# Shaping a minibinder for a Pseudomonas DUF1652 protein

An aspartate, negatively charged among oily neighbours, marks this site on a DUF1652 domain-containing protein from Pseudomonas. It sits on a helix beside an exposed strand edge.

Target sequence: MLGSSTLDTEGAMTHFSFPRACELMKSYFQPLDFIATLDSPRSLRAQVVEPDSGDILLTVAGIPCSTQLSLGDIERIVATVRSDLQALSLQRLLPEAS

Starting binder: SERERYRRAMIAIAEWFLRRAKRAAANGGRGTAAVPSKRIMREMLRQPGMPEESRRYLRSLLQ

Here is the predicted structure of the unmutated complex.
């Protein structure tokens, strides 16, 4: 039956729906919790949460995003949030100055 | 001392987030911005020597 063209699913398999992308992003931040929501179809808001207290440690907004994300998009978003998280930890990363 | 190191770190962290906010504003309000928790922002405001611009920014976020 030829109503269908050759289905090349590689493209579809290389892109993730937003809920699935969030699950993948979450794994990068363990043991911290990670919550992502779309502020708009092209903009993501991320929150990093300390699991024991439920305290939000960091909110990053305005991250470029779409409703379908490649692995590269996921890695870019993770890197953006990690950079700000690393800045928050600056006191722990700096050697003590005498 | 550890207290002085902590104070300097909190100032540097506040400066990082202010700089991020300024870049977002300079891009016509489009851009990635980041905000630490309210608890951390209040701790930053308690630090002696926090620059005035940073204090104003932090207070605007806390209202």

The structures here are predictions, and every change in binding is a computer's assessment of them, never a measurement.

The aspartate is target D84. The binder lays its first helix against the target's helix, pairs a short strand with the target's strand, and follows with a second helix. All edits are to the binder, and each mutant is made from and compared with the running best.

## The first helix and the strand

Binder I13 rests against target L88 and L90, while E15, on the same helix, has no lasting contact. What do I13M and E15R do?

Result: The pair is predicted to boost binding and becomes the running best. M13 touches L88, and R15 stays clear of the target. Flexible methionine may fit the leucine surface better, but the charge reversal could also contribute.

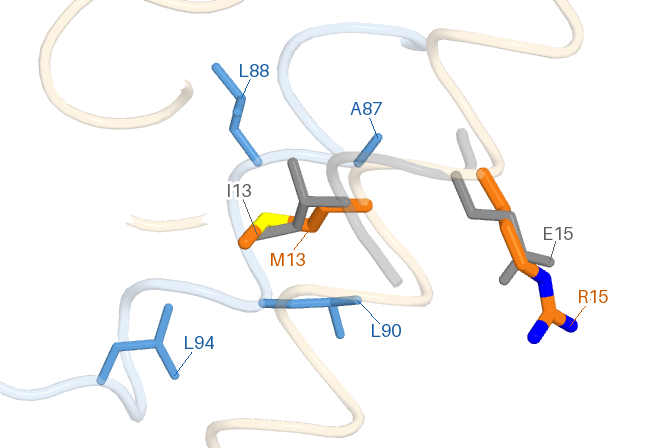
I13M and E15R near target A87, L88, L90 and L94, with old side chains gray, new ones orange and target residues blue. Dashes in these pictures mark polar contacts in a single prediction; the description keeps to bonds found in a majority of the models.

Helix residue R20 forms a salt bridge with target D84, and strand residue A33 hydrogen-bonds to target A61, backbone to backbone. How do R20Q and A33K fare?

Result: They are predicted to diminish binding sharply, leaving no reliable docking arrangement. Neutral glutamine cannot form the salt bridge, a plausible cause, though the lysine may share the blame.

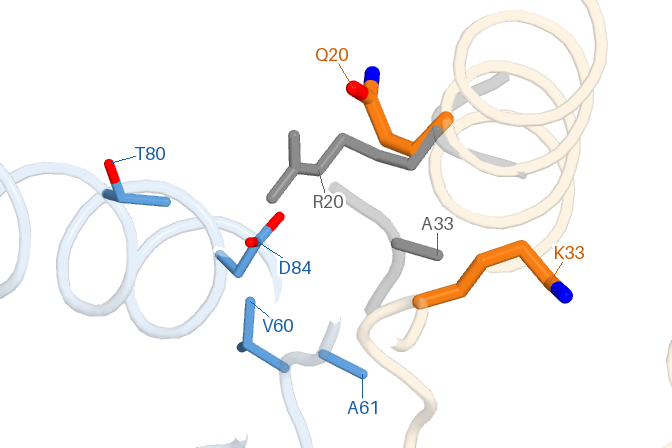
R20Q and A33K, overlaid on the earlier pose, with target V60, A61, T80 and D84.

## The two ends of the strand

Just past the binder's strand, S37 lies against target L57 and shares a backbone hydrogen bond with it. What happens with S37Y?

Result: This edit alone is predicted to diminish binding greatly, and the mutant cannot be placed with confidence. An aromatic ring is probably too bulky where the backbones meet.

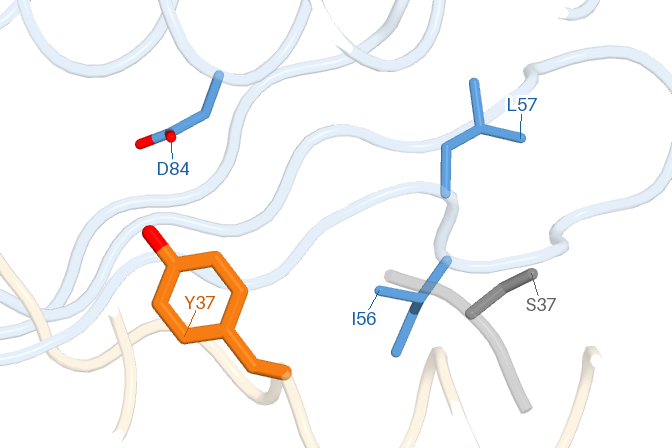
S37Y, overlaid on the earlier pose, with target I56, L57 and D84.

Loop residue G31 grazes target A61 and G62, and R39, in the second helix, pairs with the charge of target D55. What about G31A with R39W?

Result: Together they are predicted to diminish binding severely, with no dependable pose. Tryptophan gives up the salt bridge and alanine restricts the loop, so either could be responsible.

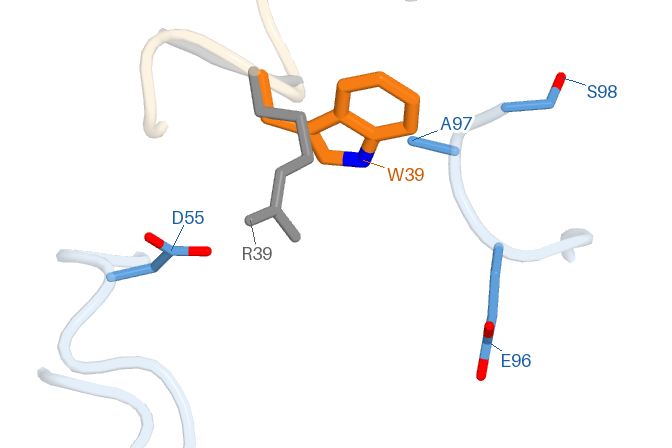
R39W, overlaid on the earlier pose, with target D55, E96, A97 and S98.

## Around the aspartate and along the strand

W16, in the first helix, hydrogen-bonds to target D84 and leans on S83 and A87. What does W16Y change?

Result: Tyrosine is predicted to boost binding and is kept. It retains the hydrogen bond and lies against D84 and A87, while binder Y6 picks up target L93. The smaller ring and its hydroxyl seem to fit the aspartate better.

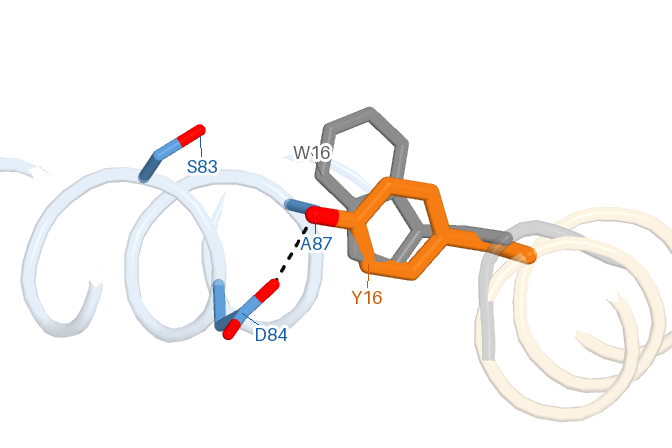
W16Y with target S83, D84 and A87.

Binder G31 only brushes target A61 and G62. How does G31N do on its own?

Result: The edit is predicted to diminish binding. N31 barely reaches G62, and binder Y6 loses target L93. Such faint contacts explain little, but the loop may need glycine's backbone freedom.

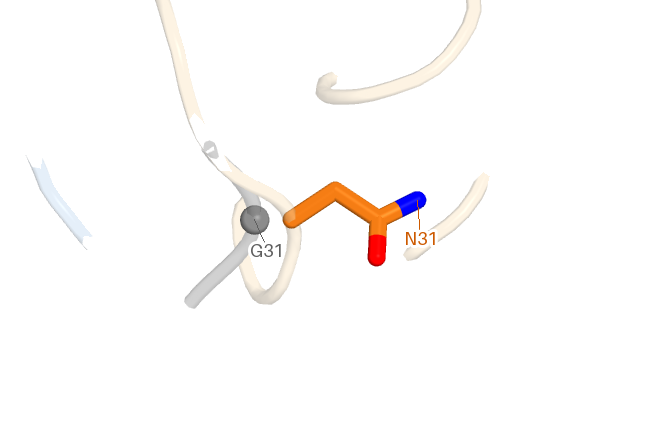
G31N, with no target residue near enough to draw.

In the strand, A33 bonds to the backbone of target A61, and A34 nestles against target D84. What follows from A33G and A34L?

Result: The mutant is predicted to diminish binding steeply and has no trustworthy pose. Glycine may loosen the strand, and leucine may crowd the space beside D84.

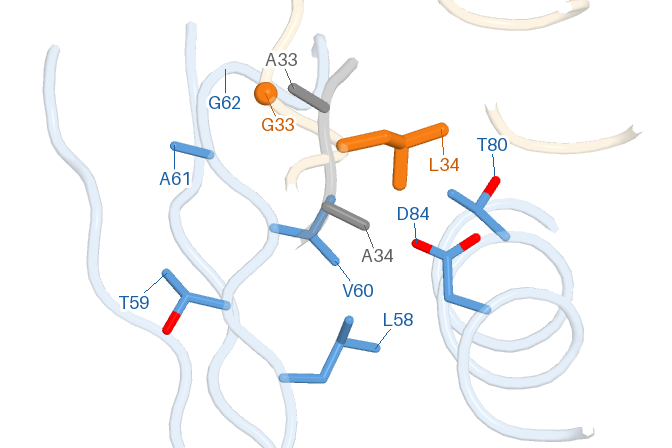
A33G and A34L with target L58 to G62, T80 and D84.

Binder Y16 hydrogen-bonds to target D84 and touches A87, while R20 supplies the salt bridge to D84. What if they become hydrophobic, through Y16L and R20V?

Result: The swap is predicted to diminish binding drastically, and no convincing complex emerges. Neither side chain can hydrogen-bond, which would leave the aspartate covered without its polar partners.

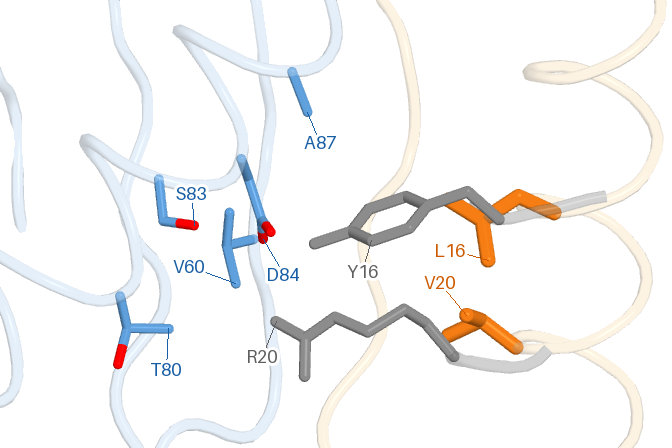
Y16L and R20V with target V60, T80, S83, D84 and A87.

Helix residue A9 touches target Q91. In the strand, V35 bonds to the backbone of target T59, and P36 skims L57, L58 and L88. How do A9I, V35I and P36A fare?

Result: The trio is predicted to diminish binding heavily, leaving the pose uncertain. Losing proline's rigidity or adding bulk near Q91 could matter, but the edits cannot be separated.

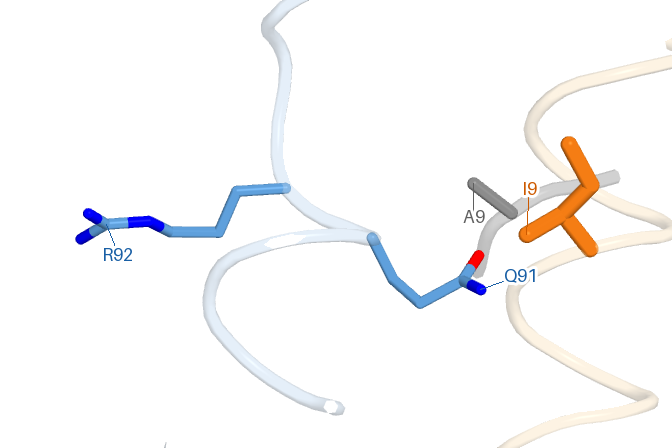
A9I, overlaid on the earlier pose, with target Q91 and R92.

## The strand, its loop and the neighbouring helix

N27, late in the first helix, makes no steady contact, and A33 holds the backbone bond to target A61. What do N27R and A33V bring?

Result: They are predicted to boost binding, and both carry forward. V33 keeps the bond, R27 stays off the target, and binder Y6 loses target L93. No new contact explains the gain, though valine's preference for strands may steady the pairing.

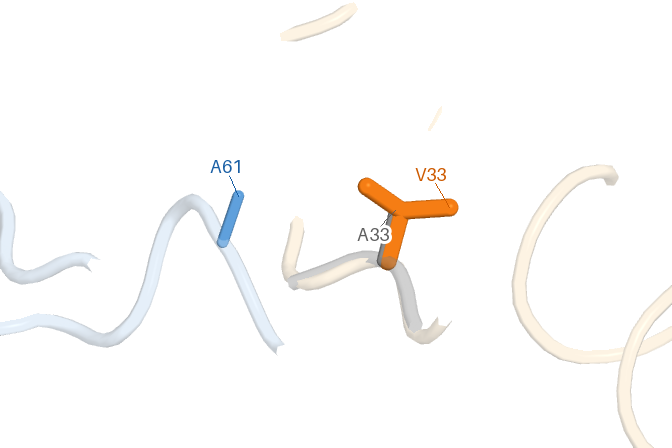
A33V with target A61.

Binder Y16 and A34 both touch target D84, and Y16 also hydrogen-bonds to it and meets A87. What comes of Y16L with A34R?

Result: This combination is predicted to diminish binding greatly, without a credible pose. Leucine forfeits the hydrogen bond, and arginine, despite its complementary charge, may not fit in alanine's place.

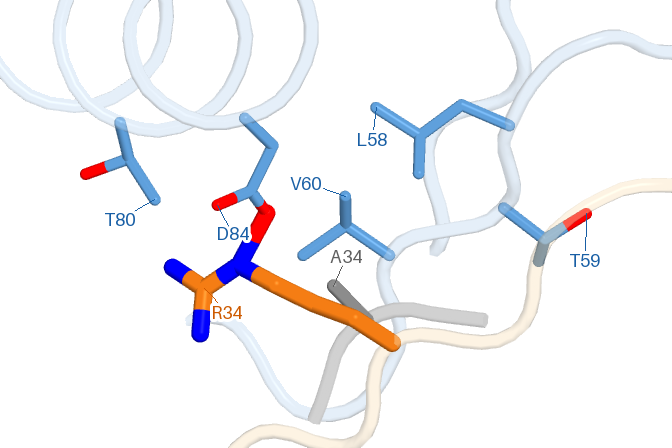
A34R with target L58, T59, V60, T80 and D84.

In the first helix, A9 meets target Q91, and F17 sits against target L58, A87 and L88. What is the effect of A9V and F17P?

Result: The edits are predicted to diminish binding by a wide margin. V9 has no lasting contact and P17 keeps only L88, while binder T32 and I40 let go of target G62 and L88. Proline is the likelier culprit, since it removes a large hydrophobic ring and disrupts helices.

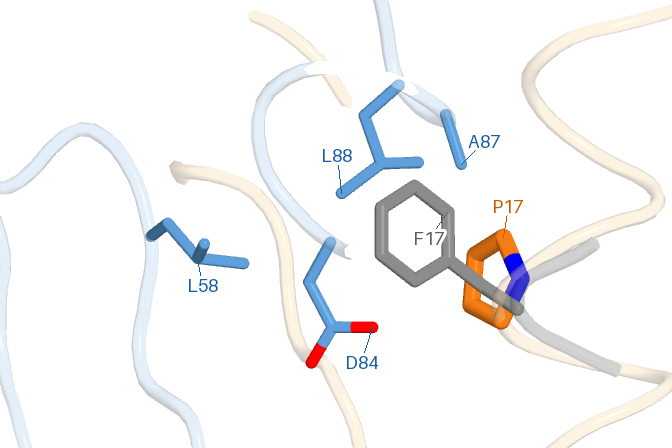
F17P with target L58, D84, A87 and L88.

Loop residue R30 just grazes target G62. What does R30T do?

Result: It is predicted to leave binding about unchanged, so R30 stays. T30 makes no steady contact, suggesting that the original touch contributes little.

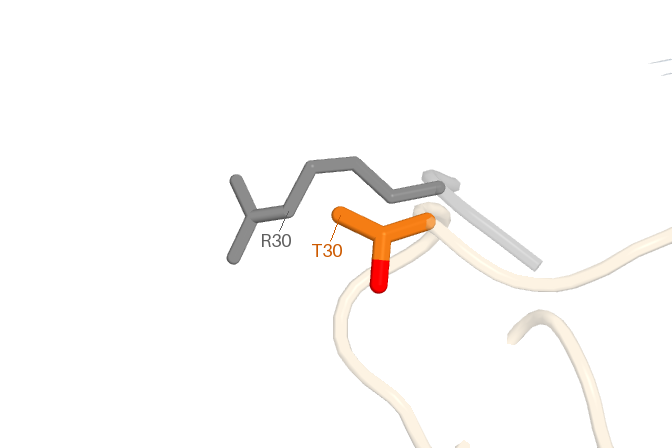
R30T, with no target residue within drawing range.

Binder T32 touches target G62 and hydrogen-bonds to its backbone, while V33 pairs with target A61. How do T32I and V33A compare?

Result: This mutant is predicted to diminish binding. I32 trades G62 for target I63, P64 and T80, A33 keeps its backbone bond, and binder M13 loses a contact with target Q91. The new packing apparently cannot offset losing threonine's hydroxyl, valine's strand preference, or both.

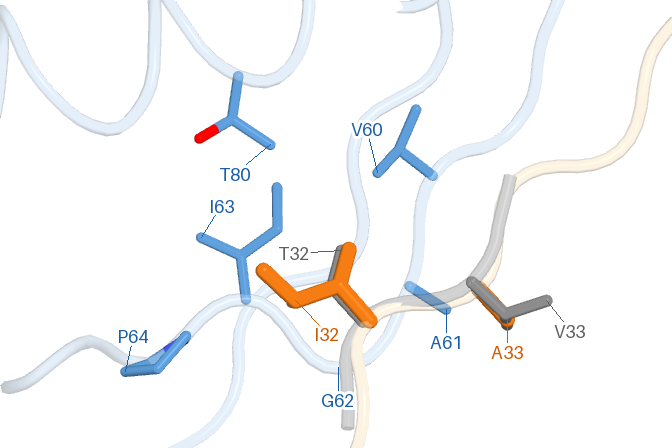
T32I and V33A with target V60 to P64 and T80.

## The helices and the strand together

Binder Y16 lies against target D84 and A87 and hydrogen-bonds to the aspartate. What happens with Y16R?

Result: Arginine is predicted to diminish binding, although it forms a salt bridge with D84 and a hydrogen bond with target S83. Binder Y6 and M10 gain target L93, but T32 and I40 lose their packing, and binder R5 nears the like-charged target R92. The ring's snug fit seems to be worth more than another charge pair.

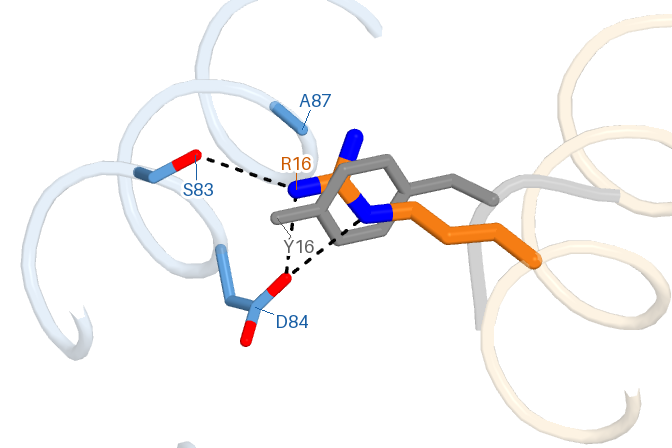
Y16R with target S83, D84 and A87.

Helix residue A9 touches target Q91, L18 has no lasting contact, and V35 pairs with the backbone of target T59. What do A9K, L18H and V35I do?

Result: The three are predicted to boost binding and join the running best. K9 grazes target L90, H18 stays off the target, and I35 keeps the backbone bond. These contacts do not explain the gain, but V35I now looks an unlikely sole cause of the earlier loss with A9I and P36A.

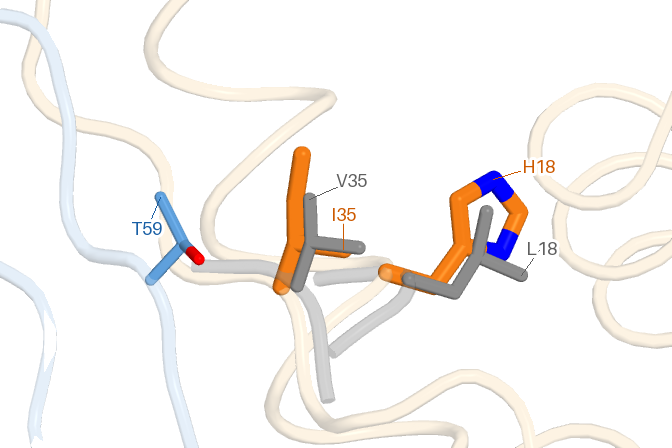
V35I and L18H with target T59.

Near the binder's N-terminus, E2 brushes target P95. How does E2L fare?

Result: Predicted binding holds roughly level, and the edit is not adopted. L2 finds no steady partner, so this position is probably peripheral.

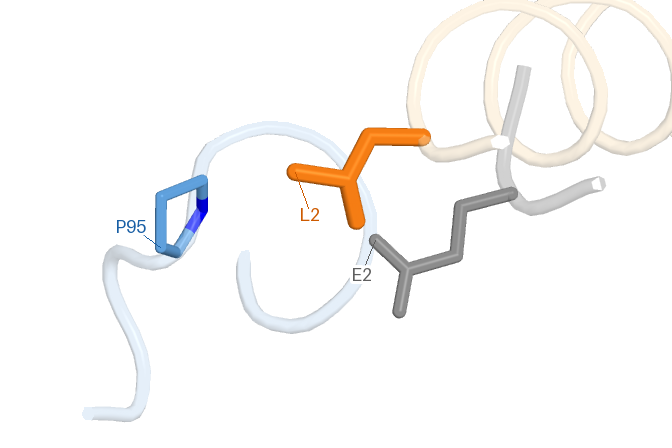
E2L with target P95.

Binder M13 rests on target A87 and L88, and G31 skims target A61 and G62. What follows from M13I and G31D?

Result: The pair is predicted to diminish binding markedly. I13 keeps only L88, while D31 grazes the same residues as glycine did. Lost packing may contribute, as may a less flexible loop, consistent with G31N.

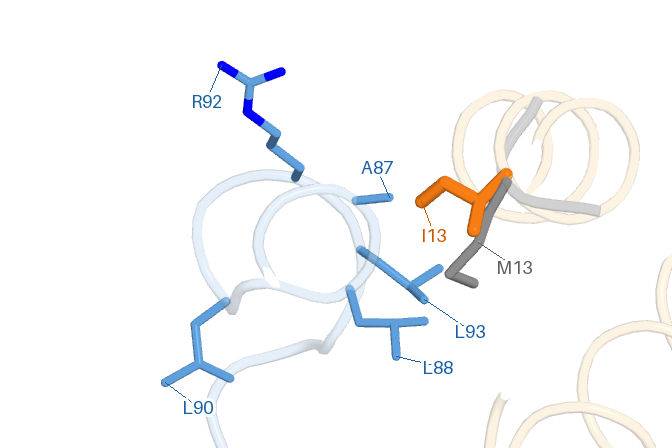
M13I with target A87, L88, L90, R92 and L93.

Strand residue I35 bonds to the backbone of target T59, and I40, in the second helix, touches target L88. What about I35M and I40V?

Result: These modest swaps are predicted to diminish binding substantially. M35 keeps the backbone bond, but the shorter V40 loses L88, and binder S37 stops packing against target L57. Lost reach may be the cause, along with methionine's weaker preference for strands.

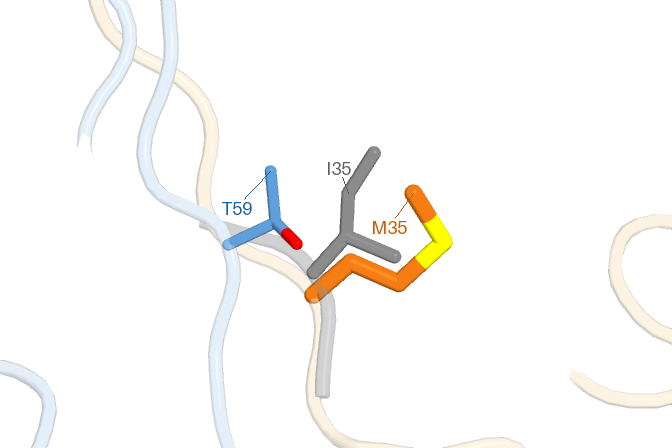
I35M with target T59.

## The whole interface

The best design overall is the mutant that adds A9K, L18H and V35I to the earlier I13M, E15R, W16Y, N27R and A33V. It is predicted to bind far better than the start, with a confidently modelled interface.

Final binder: SERERYRRKMIAMARYFHRRAKRAAARGGRGTVAIPSKRIMREMLRQPGMPEESRRYLRSLLQ

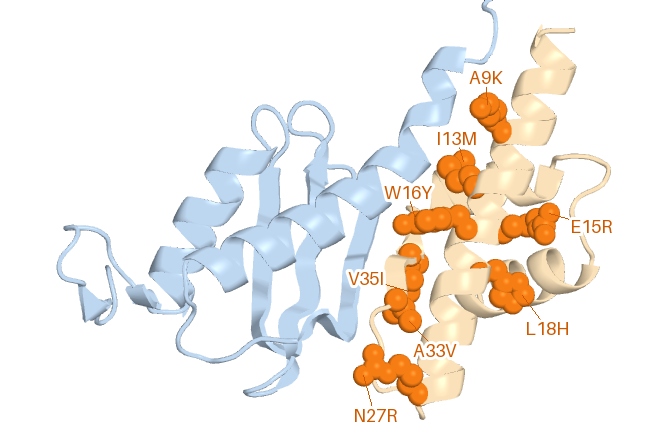
The final complex, with the target pale blue, the binder pale orange and side chains that differ from the start as orange spheres.

At target D84, the predictions favor a hydrogen-bonding ring at binder position 16, where tyrosine beats tryptophan and arginine, together with R20's salt bridge and a small A34. Over target L58, A87 and L88, they favor hydrophobic side chains with enough reach: M13, F17 and I40.

Along the target's strand, they favor backbone pairing through the β-branched V33 and I35, flanked by T32's hydroxyl at target G62 and a small S37 at target L57.

They disfavor a bulky ring at 37 and replacing G31. On the weaker evidence of combined edits, they also argue against large side chains at 34, proline at 17, shortening I40 and stripping the aspartate of its polar partners.